User: The target is the head-tail connector protein from Phascolarctobacterium, or possibly one domain of it.

Target sequence: MDLEEVKLYLRITNDVEDGLLERMMSVAEGIISDAVTGYDEKIMNDRFKAKAEMCQMALIAELYENRNQGGREPKDYGFTVRTMITQMQYWGGG

Starting nanobody sequence: DVQLVESGGGLVQAGGSLGLSCAASGTLYKHNVMGWYRQAPGKQREMVATSSSGGSIIYADSAKGRFTISRDNAKNTVYLQMNSLKPEDTAVYYCNYFAVDGSLREYDYWGQGTQVTVSS

Predicted structure:
């Protein structure tokens, strides 16, 4: 997954926030990798990789939606992201 | 709060090398990305290289092949080795610490910058 795919998903047509998006992409990957035991081995499976990319994209969308909301109290992952992280954690029956 | 201490800037001849370092201290977050940005007079600040706590590294096209970012997690310190420096690399280099906590709260901290000057 690259920056242009993220911008297409978020319907961003300019380059103003490219640096912010790249930082969000990196943090989102780290969050998923840390939350999933054996991520480096699981990511070699194509179906797992597709789910991990969907989860990363959904997490980036949440971070982007909440950007620049100074006094707003952020919440834990949305239901969809949390569900995908759980599915990835227990991938392959264990 | 996160405090960033940059070091390693200075004056160097074209073709030379410099190493930058940035140490983060204070209230640190597990999921973060540290990196280097630069701003030349009259230009917008641009990314040079970033390194995430999870091991992801990104380079700007202008830095690829010449600059190397590395990270010491024990010291919460990021390094930028800059080789084959050119006059167009002259800029103030800023350290950035971007993080997200368990409640998805976003934190964006910047150093005060260190001057890098490359003379021809």
């Amino acid at each position: 997954m690259d920056l242009e795919e993220v911008k297409l998903y978020l319907r961003i047509t300019n380059d103003v926030e490219d640096g912010l998006l790249e930082r969000m992409m990196s943090v989102a990957e780290g969050i998923i990798s840390d939350a999933v035991t054996g991520y480096d081995e699981k990511i070699m499976n194509d179906r797992f990789k597709a789910k991990a990319e969907m989860c990363q994209m959904a997490l980036i969308a949440e971070l982007y939606e909440n950007r620049n909301q100074g006094g707003r109290e952020p919440k834990d992952y949305g239901f969809t992201v949390r569900t995908m992280i759980t599915q990835m954690q227990y991938w392959g029956g264990g | 709060d996160v405090q960033l201490v940059e070091s390693g800037g200075g004056l160097v001849q074209a073709g030379g090398s410099l190493g930058l370092s940035c140490a983060a201290s204070g209230t640190l977050y597990k999921h973060n990305v540290m990196g280097w940005y630069r701003q030349a007079p009259g230009k917008q600040r641009e990314m040079v290289a970033t390194s995430s706590s999870g091991g992801s590294i990104i380079y700007a096209d202008s830095a690829k092949g010449r600059f190397t970012i590395s990270r010491d997690n024990a010291k919460n310190t990021v390094y930028l080795q800059m080789n084959s420096l050119k006059p167009e690399d002259t800029a103030v280099y800023y350290c950035n610490y971007f993080a997200v906590d368990g409640s998805l709260r976003e934190y964006d901290y910047w150093g005060q910058g260190t001057q890098v000057t490359v003379s021809s």

Reply: Every structure and binding effect discussed here is computed, not measured.

User: Numbering each chain sequentially, what does N96E in the binder's CDR3 do?

Reply: The variant is predicted to bind much more weakly than the starting design, which remains the reference. Binder Asn96 hydrogen-bonds to target Arg23. Glutamate could in principle pair with that arginine, but the variant has no reliable binding pose. The longer, charged side chain may not fit where the small amide does.

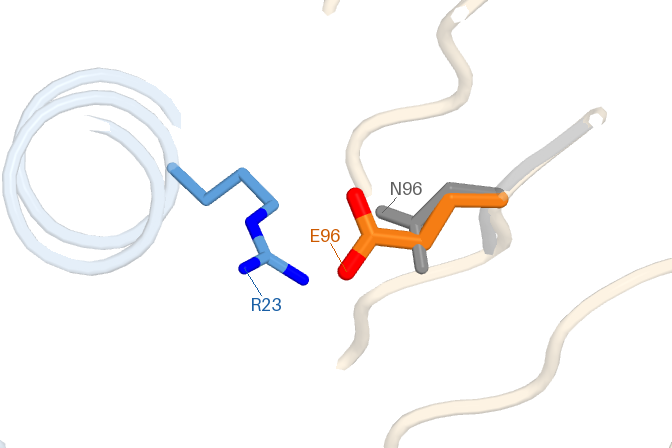
N96E laid onto the reference pose beside target Arg23, with the old side chain gray, the new one orange and the target blue. Dashes in these pictures mark polar contacts in a single prediction; some don't hold up in repeat predictions, and the text doesn't count them.

User: What about S103D/L104I, further along CDR3?

Reply: Predicted affinity is lower. In the reference, binder Ser103 forms a backbone hydrogen bond with target Lys75, while binder Leu104 rests against target Leu59, Leu63, Asp76 and Tyr77. The variant cannot be placed with confidence, so the added charge, isoleucine's different branching or both could be responsible.

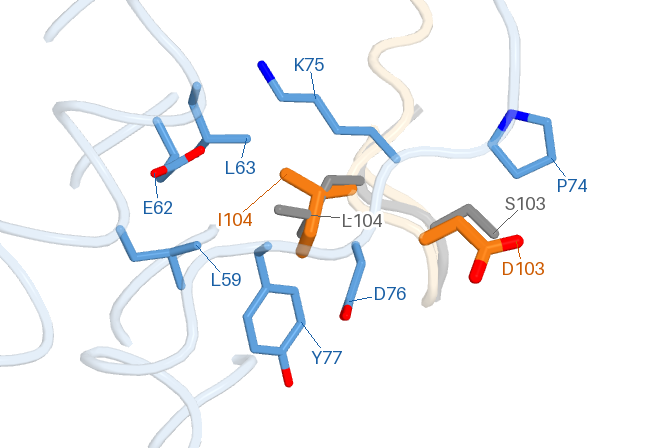
S103D/L104I with target Leu59, Leu63 and the loop from Pro74 to Tyr77.

User: How does V33T/G102E, in CDR1 and CDR3, compare?

Reply: Predicted binding is about the same, and the reference stays. Binder Val33 touches target Arg23, Ser26 and Val27, whereas the more polar threonine keeps only Ser26. Binder Gly102 grazes target Asp76, and glutamate there finds no lasting partner. The binder's framework Tyr37 gains packing against target Arg23, which may offset the lost contacts.

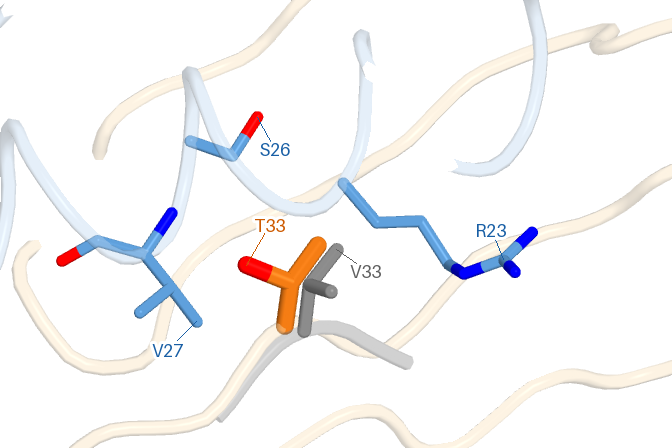
V33T with target Arg23, Ser26 and Val27.

User: And F98L in CDR3?

Reply: That brings a large predicted loss. Binder Phe98 lies against a helical patch formed by target Leu20, Arg23, Met24 and Val27. Leucine is also hydrophobic, but no dependable pose emerges with it, suggesting that this patch needs the breadth of the aromatic ring.

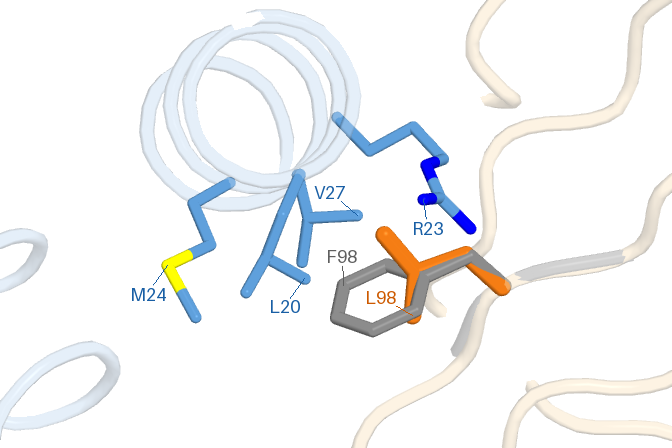
F98L laid onto the reference pose, with target Leu20, Arg23, Met24 and Val27.

User: What happens with I58G/N96D, in CDR2 and CDR3?

Reply: The predicted effect is negative. Binder Ile58 only brushes target Glu22 and Ser26, while binder Asn96 bonds to target Arg23. Aspartate keeps asparagine's size but adds a charge, and glycine may loosen the CDR2 backbone. With no trustworthy pose, neither mutation can be singled out.

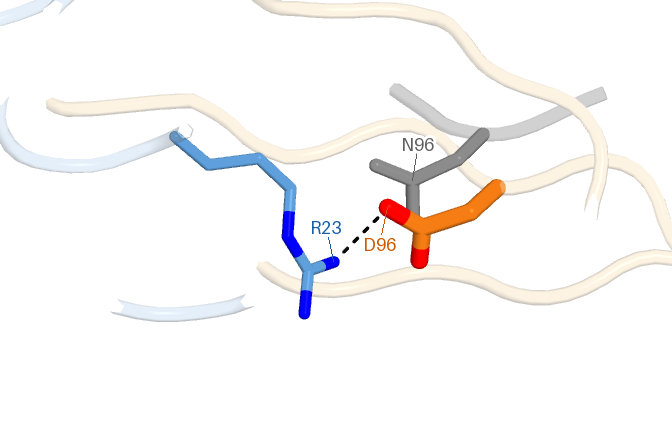
N96D beside target Arg23.

User: How does V33P/D108E, in CDR1 and CDR3, fare?

Reply: It is predicted to bind more weakly. Both original residues meet target Arg23, binder Val33 through packing and binder Asp108 through a salt bridge. Proline could distort the backbone, and the longer glutamate could misplace the charge, but the variant's position is too uncertain to tell.

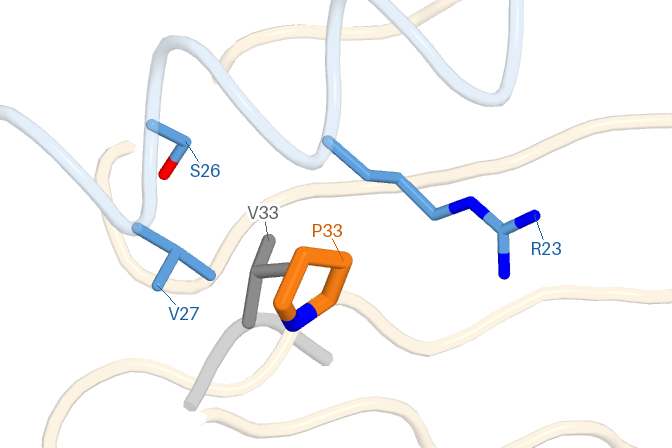
V33P with target Arg23, Ser26 and Val27.

User: What does E106Q in CDR3 do?

Reply: It gives a predicted gain and becomes the reference. Binder Glu106 lies against target Leu63, and glutamine keeps that contact while adding a hydrogen bond to the Leu63 backbone. The likely reason is that an amide can donate a hydrogen bond to a backbone carbonyl, which a charged carboxylate cannot.

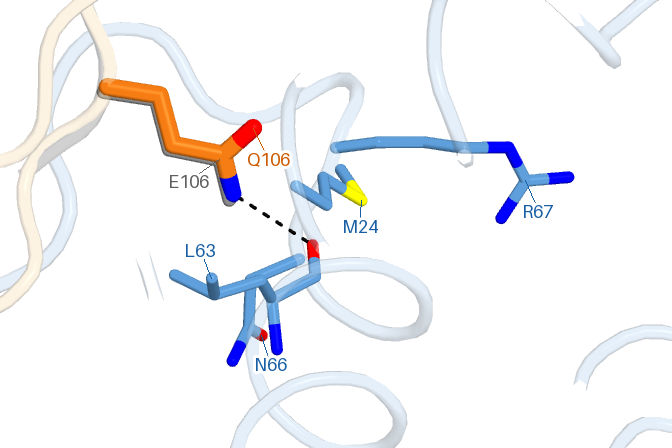
E106Q with target Met24, Leu63, Asn66 and Arg67.

User: On that background, what about S103R?

Reply: Predicted affinity is essentially unchanged, so the mutation is not kept. In this reference, binder Ser103 sits against target Pro74, whereas arginine only skims target Pro74, Lys75 and Asp76. Elsewhere, binder Lys30 loses its salt bridge to target Asp34. The contacts do not explain why this costs so little.

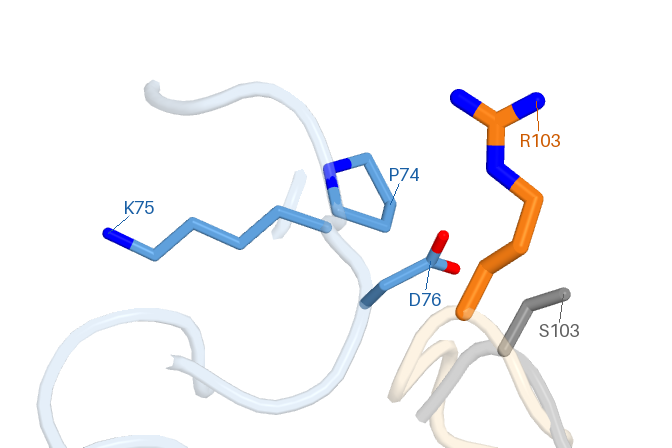
S103R with target Pro74, Lys75 and Asp76.

User: And D108W?

Reply: The predicted effect is strongly negative. Tryptophan cannot reproduce the salt bridge from binder Asp108 to target Arg23, and the variant finds no convincing pose. Its bulky ring may also crowd the other binder residues around that arginine.

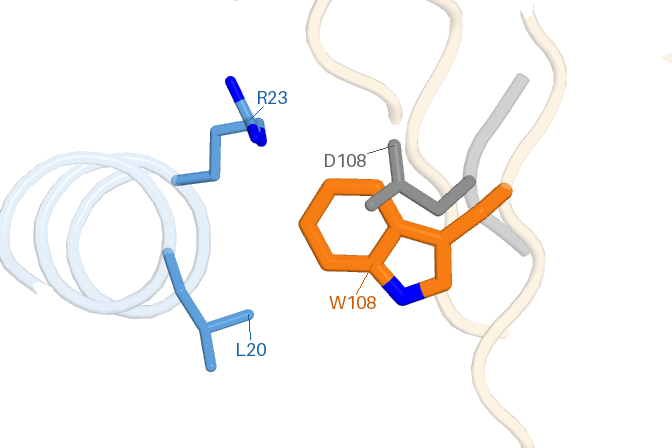
D108W with target Leu20 and Arg23.

User: What comes of F98L/R105F, both in CDR3?

Reply: Predicted affinity is far lower. Binder Arg105 has only glancing contact with target Arg72 and Pro74, while binder Phe98 covers the patch around target Met24. The new contacts are uncertain, but F98L already brings a large predicted loss alone, and R105F does not rescue it.

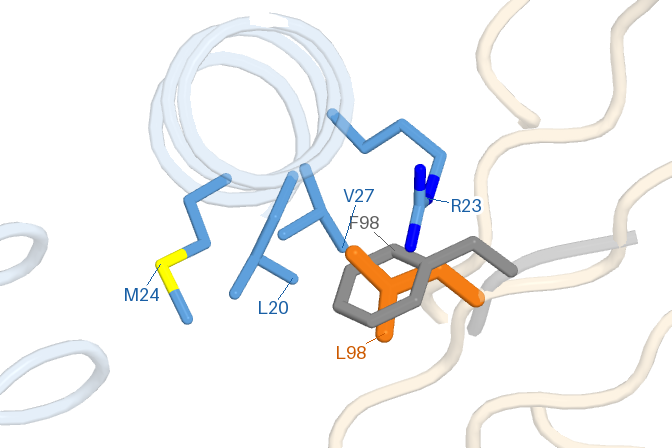
F98L with target Leu20, Arg23, Met24 and Val27.

User: What does D108N do?

Reply: The predicted effect is neutral, and the reference keeps aspartate. The salt bridge to target Arg23 becomes a hydrogen bond. Set beside the tryptophan variant, this suggests that a compact polar partner for the arginine matters more at binder position 108 than the charge itself.

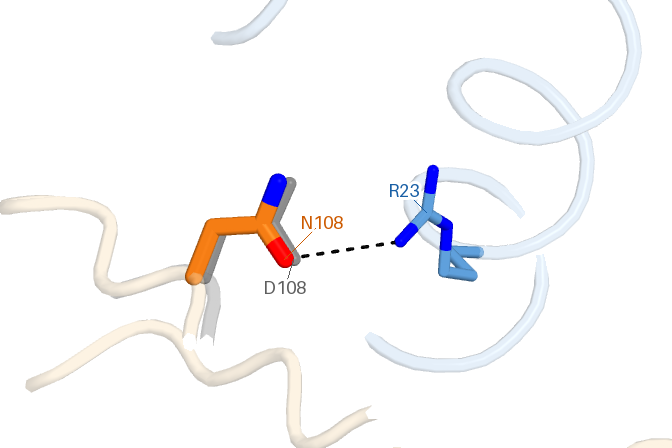
D108N beside target Arg23.

User: How about S52T/N96H, in CDR2 and CDR3?

Reply: This variant is predicted to bind far more weakly. Binder Ser52 scarcely reaches target Ser26, whereas binder Asn96 both bonds to and presses against target Arg23. No reliable pose shows what replaces those contacts. Histidine crowding the arginine would fit the other results at position 96, though S52T may contribute.

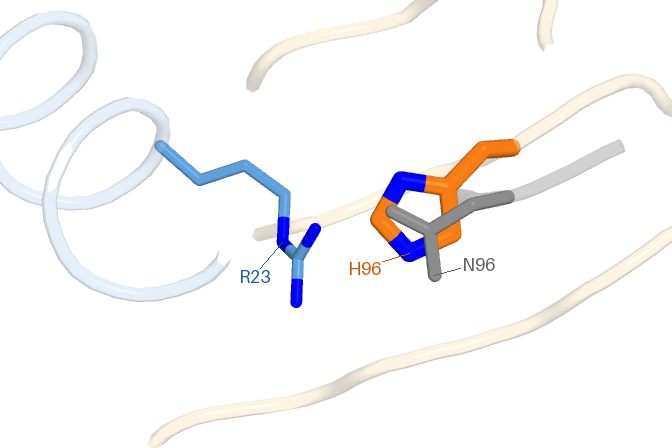
N96H beside target Arg23.

User: And F98L/S103D together?

Reply: There is a large predicted loss. The binder gives up the Phe98 ring on the target's helix and puts a charge where Ser103 meets target Pro74, and its placement becomes uncertain. F98L could account for this alone, so little can be concluded about the aspartate.

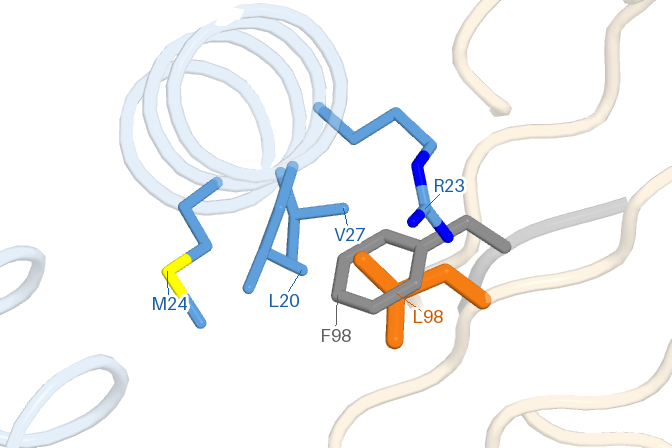
F98L among target Leu20, Arg23, Met24 and Val27.

User: What is the effect of G102T?

Reply: Predicted binding stays level, and the reference is unchanged. Binder Gly102 lightly touches target Lys75, and threonine makes no persistent contact. As with glutamate earlier, a side chain here seems tolerated but finds nothing to hold.

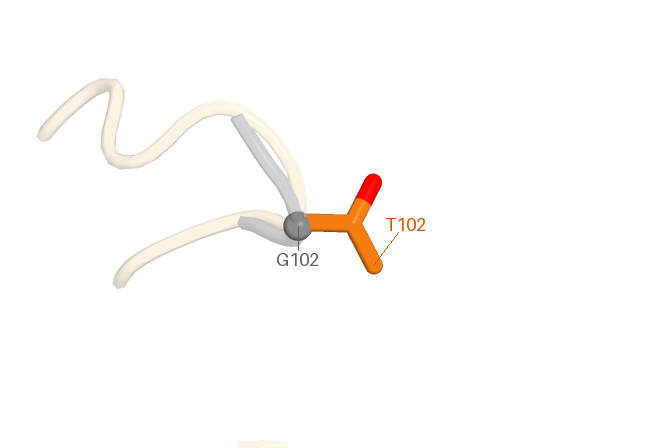
G102T, with no target residue near enough to be drawn.

User: What about G54H in CDR2?

Reply: It is predicted to bind more tightly, and joins E106Q in the reference. Binder Gly54 has no stable contact, whereas histidine reaches target Gly30. A glycine leaves an open spot on a helix surface, and the flat ring plausibly covers it, extending the interface.

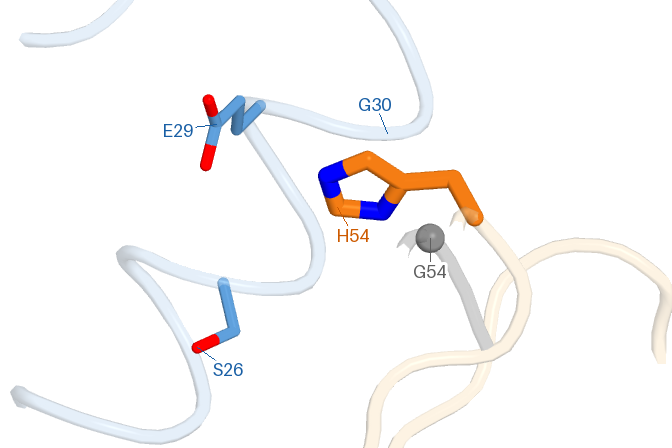
G54H with target Ser26, Glu29 and Gly30.

User: How does I58R/S103G fare?

Reply: Predicted affinity is higher, and both mutations enter the reference. Where binder Ile58 only grazes target Ser26, the longer, polar arginine hydrogen-bonds to it. Binder Ser103 lies against target Pro74 and Lys75 and shares a backbone hydrogen bond with the latter, while glycine merely brushes target Lys75, Asp76 and Tyr77.

Nearby, binder Leu104 trades contact with target Leu59 for Lys75, and binder Gln106 gains a hydrogen bond to the backbone of target Asn66. Glycine may let CDR3 settle differently, but neither mutation appears alone, so the credit belongs to the pair.

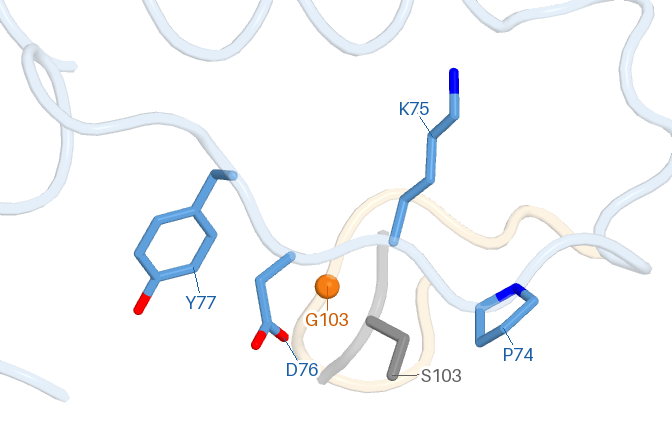
S103G with target Pro74, Lys75, Asp76 and Tyr77.

User: And V100Y/D108N, both in CDR3?

Reply: The pair is predicted to bind much more weakly, so the reference stands. Binder Val100 nestles among target Val27, Ile31 and Leu63, but tyrosine retains only Val27. At binder position 108, the salt bridge to target Arg23 dwindles to a faint contact. Since D108N alone is neutral on an earlier reference, an oversized tyrosine is the likelier cause, although the two may act together.

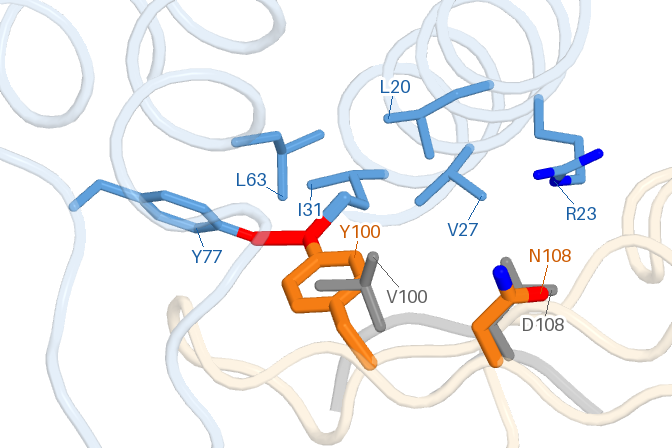
V100Y/D108N with target Leu20, Arg23, Val27, Ile31, Leu63 and Tyr77.

User: Which design is best overall, and what does this target want from a binder?

Reply: The best carries G54H/I58R/S103G/E106Q. Its predicted affinity is far higher than the starting design's, with moderate confidence in the modelled interface.

Final sequence: DVQLVESGGGLVQAGGSLGLSCAASGTLYKHNVMGWYRQAPGKQREMVATSSSHGSIRYADSAKGRFTISRDNAKNTVYLQMNSLKPEDTAVYYCNYFAVDGGLRQYDYWGQGTQVTVSS

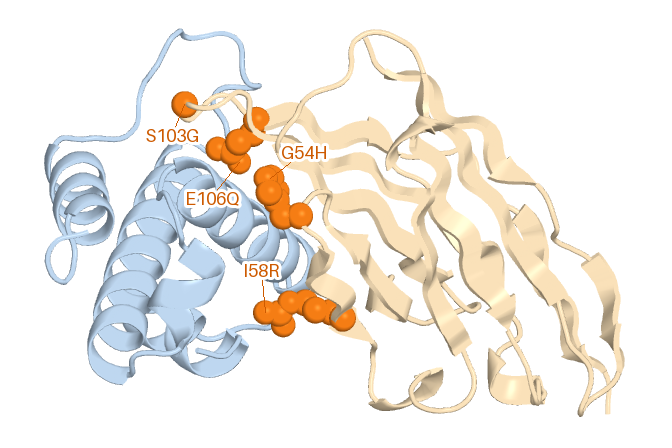
The whole final complex, with the target pale blue, the binder pale orange and the side chains that differ from the start as orange spheres.

The predictions favor a closely fitted hydrophobic center on the binder: an aromatic Phe98 over target Leu20, Met24 and Val27, a compact Val100 against target Val27, Ile31 and Leu63, and Leu104 between target Leu63 and the loop around Tyr77. They also favor surrounding target Arg23 with binder Tyr37, Asn96 and a small polar residue at 108.

Around that center, the predicted gains come from an amide at binder position 106 that bonds to the target's backbone, a histidine at 54 over target Gly30, and binder Arg58 paired with Gly103. Binder Lys30 and His31 engage target Asp34, and binder Ser56 bonds to target Glu29, though no variant probes them directly.

The predictions argue against shrinking binder Phe98 to leucine, replacing Asn96 with an acidic or larger residue, and putting a bulky ring at 108 or, probably, at 100.